# Minibinder design against the ParE toxin

The target was the ParE toxin of the type II toxin-antitoxin system parDE.

Target sequence: MYQIFTANPKTEKILRKNIEFKQEIKNKLDKLKENPYKANNAHTLHGELKGKWTCWLGANIRAIYTINEKEKLIIIEAVGTHKIY

Starting binder sequence: QDSIFSKKKELKKFAKEHKKAAKAALEVAKKAKSPDEAVKLFMEEVKKQGDTPEGKKLLRDIENGEKKFVVALPYIAFANFNAPKVEKALNQ

Here is the predicted structure of the unmutated complex.
């Protein structure tokens, strides 16, 4: 099972706040730890973000992350919505 | 409650314990061209410190099989360098 870390304090604050209020987001993060390649409509990104992944964590909430397969790490680099920032 | 971020406290404790010894290695990792290179450069710099008590302790703790997750530190340092670009993509 993979271990989740965040790349920065802003991303972690957003995730912890949303987990506190929405069990769905915690459940989706648990699914991501099981399989970061397929959970939550995960897919790779292109262009400037090539090599990174995205998935949905809830309604209007998505994450961008990278995977270190050798060490079973998920690094969440950003979490947010297009209209709430 | 901490099942999602189960290793966060341990990673933070590791980073604090080794702050001085790891500083130069983390600076090198930030300047890498990829996350995998960041881990490689970090490890190379740590090995250069191998003759000091602090460097020996850091290297031993990194090579401990129970603490393999600590390579997240150079990975995070590199990813944080790219955070503004990634955040911009989400805001579009």
């Amino acid at each position: 099972m993979y271990q989740i870390f965040t790349a920065n304090p802003k991303t972690e604050k957003i995730l912890r706040k949303n987990i506190e209020f929405k069990q769905e987001i915690k459940n989706k993060l648990d699914k991501l730890k099981e399989n970061p390649y397929k959970a939550n409509n995960a897919h790779t990104l292109h262009g400037e973000l090539k090599g990174k992944w995205t998935c949905w964590l809830g309604a209007n909430i998505r994450a961008i992350y990278t995977i270190n397969e050798k060490e079973k790490l998920i690094i969440i680099e950003a979490v947010g919505t297009h209209k709430i920032y | 409650q901490d099942s999602i971020f189960s290793k966060k406290k341990e990673l933070k404790k590791f980073a604090k314990e080794h702050k001085k010894a790891a500083k130069a290695a983390l600076e090198v990792a930030k300047k890498a061209k990829s996350p995998d290179e960041a881990v490689k450069l970090f490890m190379e710099e740590v090995k250069k410190q191998g003759d000091t008590p602090e460097g020996k302790k850091l290297l031993r703790d990194i090579e401990n099989g129970e603490k393999k997750f600590v390579v997240a530190l150079p990975y995070i340092a590199f990813a944080n360098f790219n955070a503004p670009k990634v955040e911009k993509a989400l805001n579009q």

All structures and effects described here were predicted computationally, and none was checked by experiment.

## 1. A15G

A15G was predicted to leave binding about unchanged. Neither alanine nor glycine at this position in binder helix 1 made a lasting contact with the target, so the missing methyl group probably mattered little. The starting sequence remained the working design.

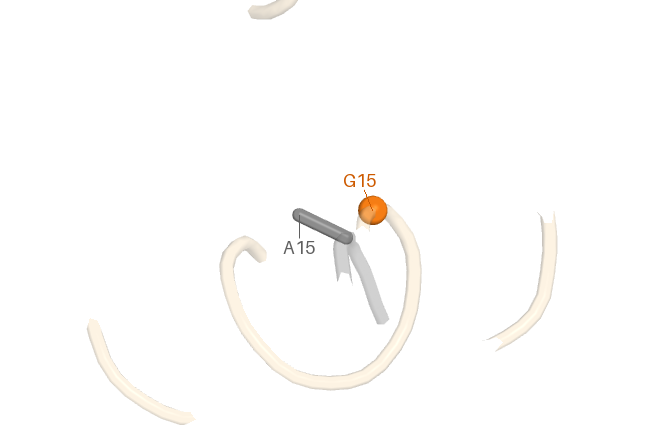
A15G, with the old side chain in gray and the new in orange; target residues, blue in the close-ups, are too distant to appear here. In every panel, a dashed line is a polar contact in that particular model; the description keeps to bonds found in a majority of the models.

## 2. A89Y

A89Y was a predicted gain for binding. The alanine, in binder helix 4, had reached only target L49, whereas tyrosine lay against target L45, L49 and I64, plausibly covering more of this hydrophobic patch. Further along the helix, binder K68 and V71 came to rest on target L73. This became the working design.

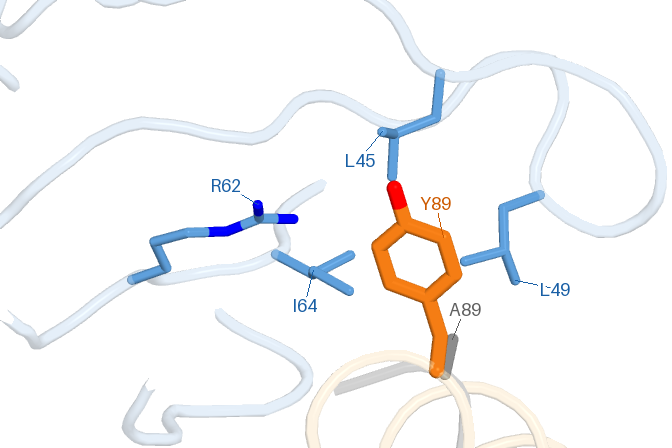
A89Y beside target L45, L49, R62 and I64.

## 3. K7A

The K7A variant was expected to bind far more weakly than the working design. The lysine, in binder helix 1, had lain against target Q3 and F5, and alanine was probably too short to replace its long hydrocarbon stem. The variant could not be placed reliably on the target, so its contacts were unknown. K7 was kept.

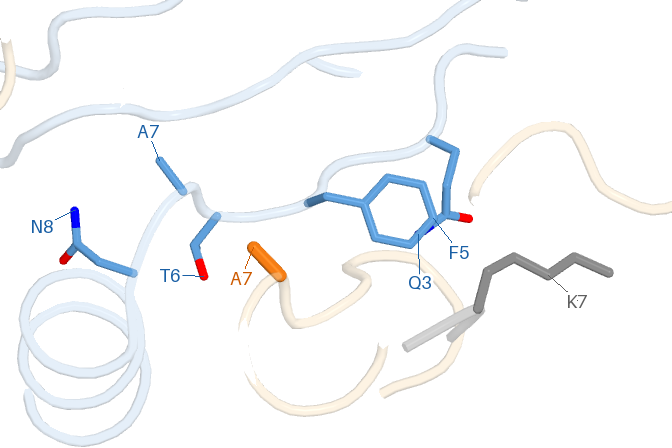
K7A, with the variant overlaid on the earlier design's pose, near target Q3, F5, T6, A7 and N8.

## 4. D2F

The binder bearing D2F was modelled as engaging the target much less tightly than the working design did. The aspartate, in the binder's N-terminal loop, had formed a salt bridge with target R16. Phenylalanine instead leaned on target I19 and K26, while binder K68 and V71 lost hold of target L73. The new nonpolar contact apparently could not repay these losses, and D2 stayed.

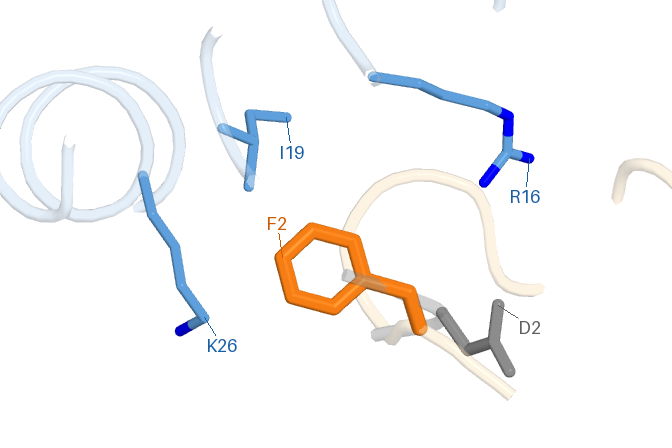
D2F with target R16, I19 and K26.

## 5. I76V

The prediction was that I76V weakened binding. Isoleucine in binder helix 4 had fitted among target F5, A7 and I75. Valine, one carbon smaller, kept the latter two but no longer reached the phenylalanine ring, suggesting that this site needed reach as well as hydrophobicity. I76 was retained.

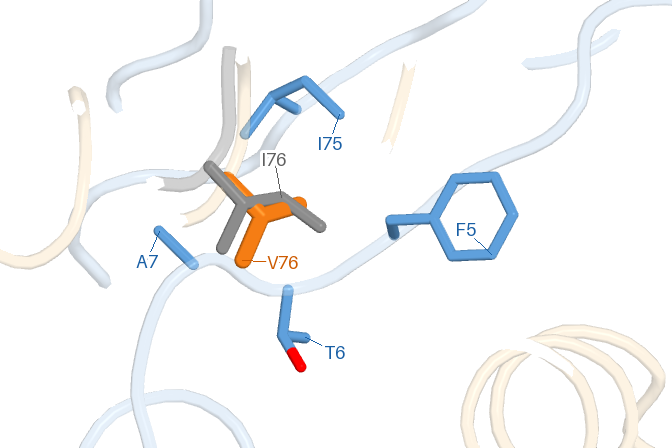
I76V among target F5, T6, A7 and I75.

## 6. L11E

L11E was a large computed loss for binding. Leucine in binder helix 1 had sat against target F5, which glutamate only grazed. A carboxylate is costly to strip of water beside a nonpolar ring, a likely reason for the result. Hydrogen bonds from binder S3 to target K33 and binder S6 to target Q3 also disappeared, and the substitution was dropped.

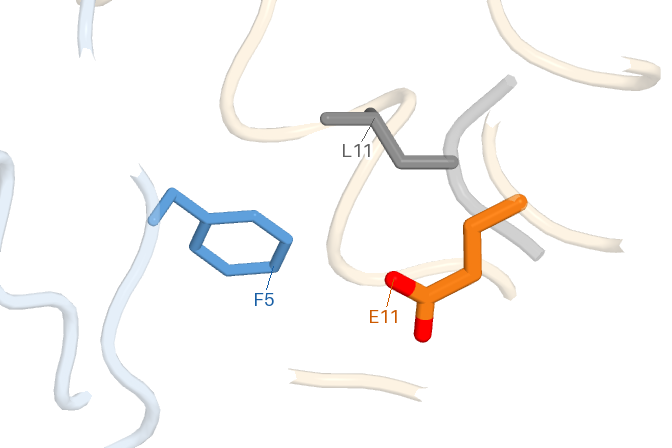
L11E next to target F5.

## 7. F69Y

Compared with the working design, the F69Y variant was expected to bind more weakly. The phenylalanine, in binder helix 4, had rested on target F5, but tyrosine made only glancing contact. Its added hydroxyl may have been hard to accommodate in this nonpolar setting. F69 stayed.

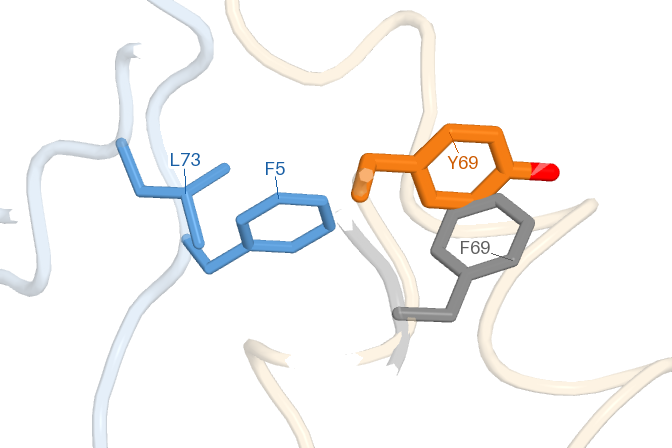
F69Y with target F5 and L73.

## 8. A72S

In the predictions, the binder bearing A72S engaged the target far less tightly than the working design did. The alanine, in binder helix 4, had pressed against target F5. No dependable bound arrangement emerged for the serine variant, so a penalty for burying its hydroxyl was only a possible explanation. A72 was kept.

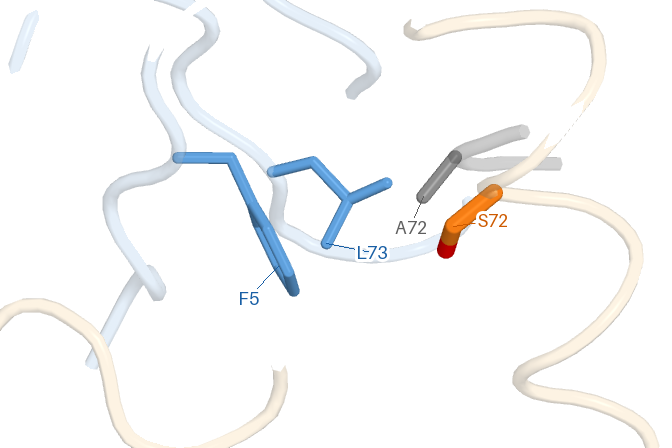
A72S near target F5 and L73.

## 9. N80K

N80K was predicted to weaken binding. Asparagine in binder helix 4 had brushed target loop residues A7 and N8, and lysine brushed only A7, forming no salt bridge. Elsewhere on the helix, binder K68 and V71 lost contact with target L73, so the cost may have been indirect. The working design was unchanged.

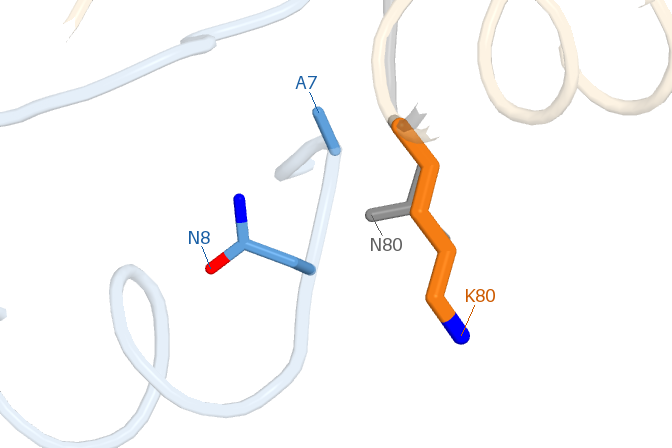
N80K beside target A7 and N8.

## 10. K67F

K67F was a large loss for predicted binding. The lysine, in binder helix 4, had only skimmed target E71, and phenylalanine found no stable partner. Far from the substitution, binder D2 lost its salt bridge to target R16, and binder F5 came away from target I4 and T6. The local contacts did not explain so large an effect. The design was discarded.

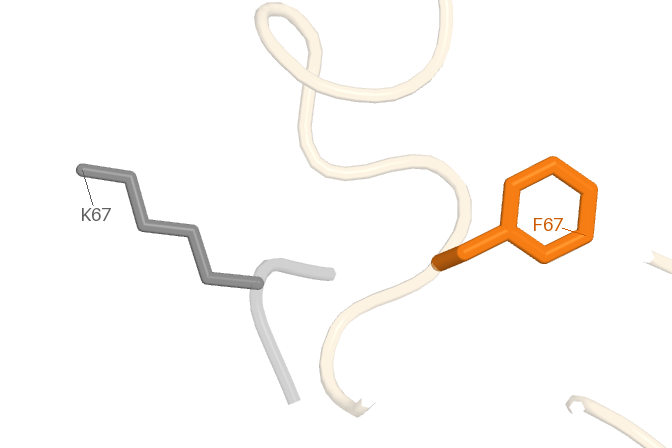
K67F, with the old binder overlaid on the new pose and no target residue near enough to draw.

## 11. V71I

The V71I variant was expected to hold the target more weakly than the working design. Valine in binder helix 4 had nestled against target N68, E71 and L73, while isoleucine kept only E71. Binder K68 also left target L73. Although binder Y75 gained hydrogen bonds to the target backbone, the extra bulk seemed to spoil a close fit, and V71 remained.

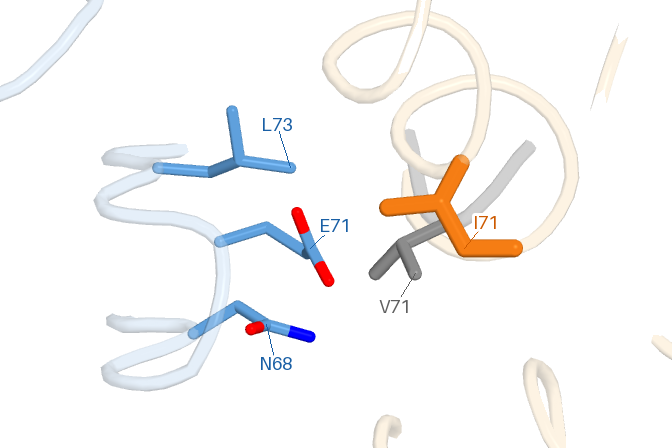
V71I with target N68, E71 and L73.

## 12. N80S

As modelled, the binder bearing N80S engaged the target less tightly than the working design did. Serine turned the asparagine's light contact with target A7 into a hydrogen bond to its backbone. As with N80K, however, binder K68 and V71 parted from target L73. Both replacements may have altered how helix 4 was seated, and N80 was retained.

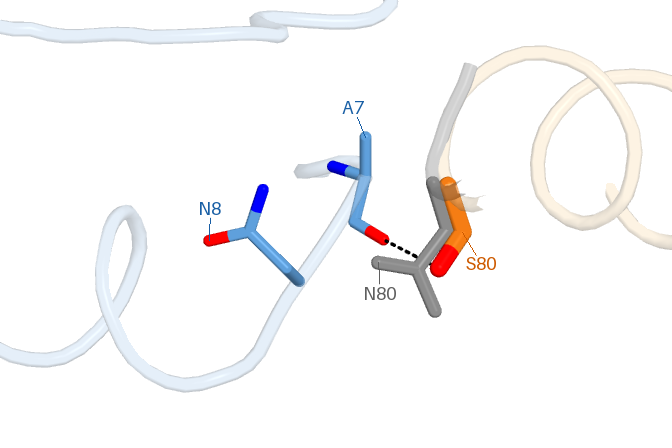
N80S beside target A7 and N8.

## 13. F69D

The prediction was that F69D greatly weakened binding. Aspartate gave up the ring contact with target F5 and scarcely reached target Q3, while binder S3 lost its hydrogen bond to target K33. Together with F69Y, this suggested that the position preferred a nonpolar ring, with a short, charged side chain costing more than an added hydroxyl. F69 again stayed.

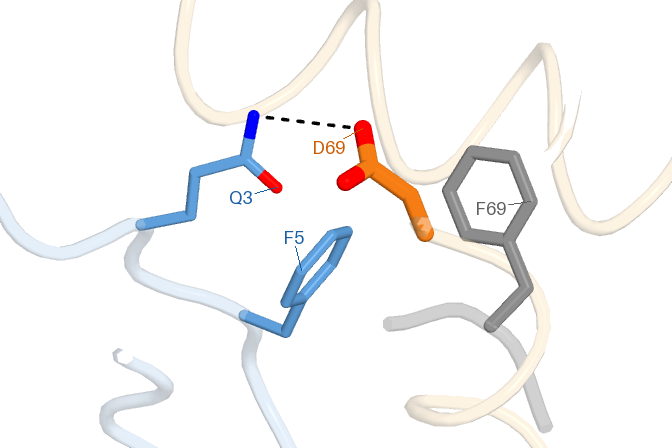
F69D near target Q3 and F5.

## 14. K68F

K68F was a computed gain for binding. Lysine in binder helix 4 had touched only target L73, whereas phenylalanine spanned target Q3, F5 and L73. The ring probably covered these strand residues better than a flexible, charged side chain could. Nearby, binder A72 switched from target F5 to L73. K68F joined A89Y in the working design.

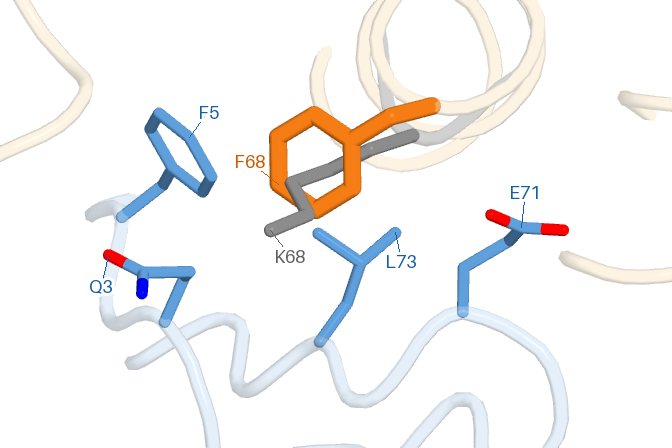
K68F with target Q3, F5, E71 and L73.

## 15. K67M

The K67M variant was expected to bind more tightly than the working design. Methionine, like lysine, merely grazed target E71, and no other contacts changed, so they offered no explanation. A flexible, unbranched side chain may have suited this position better than a ring, although K67F had been tried before K68F was present. K67M was carried forward.

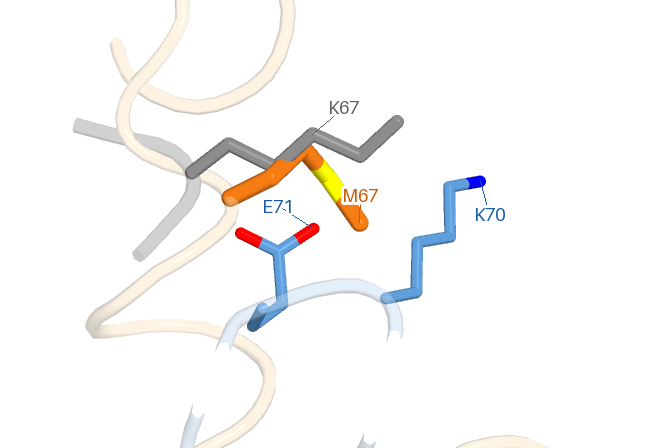
K67M next to target K70 and E71.

## 16. Y89A

The binder bearing Y89A was predicted to engage the target about as tightly as the working design did. Returning to alanine removed the contacts with target L45 and I64 but kept L49, and binder E87 gained packing against target K10. The tyrosine's earlier benefit thus seemed to depend on context, perhaps mattering less once F68 and M67 were present. The working design kept Y89.

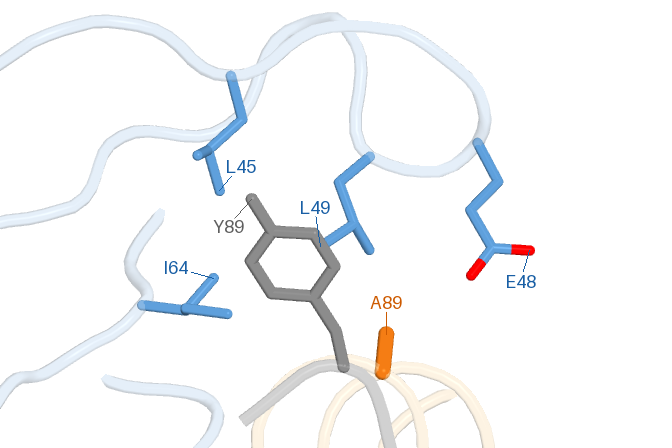
Y89A with target L45, E48, L49 and I64.

## The resulting design

The best design overall was K67M+K68F+A89Y, predicted to bind far more strongly than the starting binder, with a confidently modelled interface.

Final sequence: QDSIFSKKKELKKFAKEHKKAAKAALEVAKKAKSPDEAVKLFMEEVKKQGDTPEGKKLLRDIENGEMFFVVALPYIAFANFNAPKVEKYLNQ

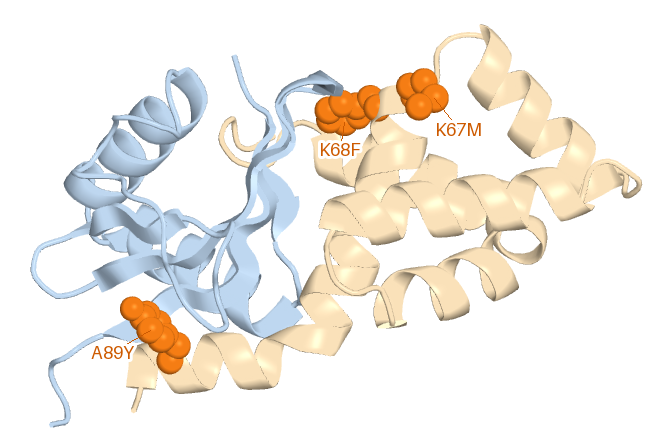
The whole final complex, with the target in pale blue, the binder in pale orange and the side chains of K67M+K68F+A89Y as orange spheres.

## What the target wanted from a binder

The predictions favored close, nonpolar cover over the target strands bearing F5, L73 and I75. On the binder, this meant the long stem of K7, leucine at 11, phenylalanine at 68 and 69, and a small alanine at 72. Size mattered in both directions, with valine preferred over isoleucine at 71 and the reverse at 76.

The favored design also kept its N-terminal loop, where binder D2 paired with target R16, binder I4 met target I19 and L29, and binder F5 met target L15, although only D2 was varied. Asparagine was preferred at binder position 80 and finally hydrogen-bonded to the backbone of target A7. Methionine was favored at 67 for unclear reasons. Binder Y89 covered target L45, L49 and I64, but appeared dispensable by the end.

The predictions argued against polar or charged replacements at binder positions 11, 69 and 72, shortening K7 or I76, and phenylalanine at 2 or 67. They also disfavored several designs that gained a contact elsewhere while helix 4 lost its hold on target L73.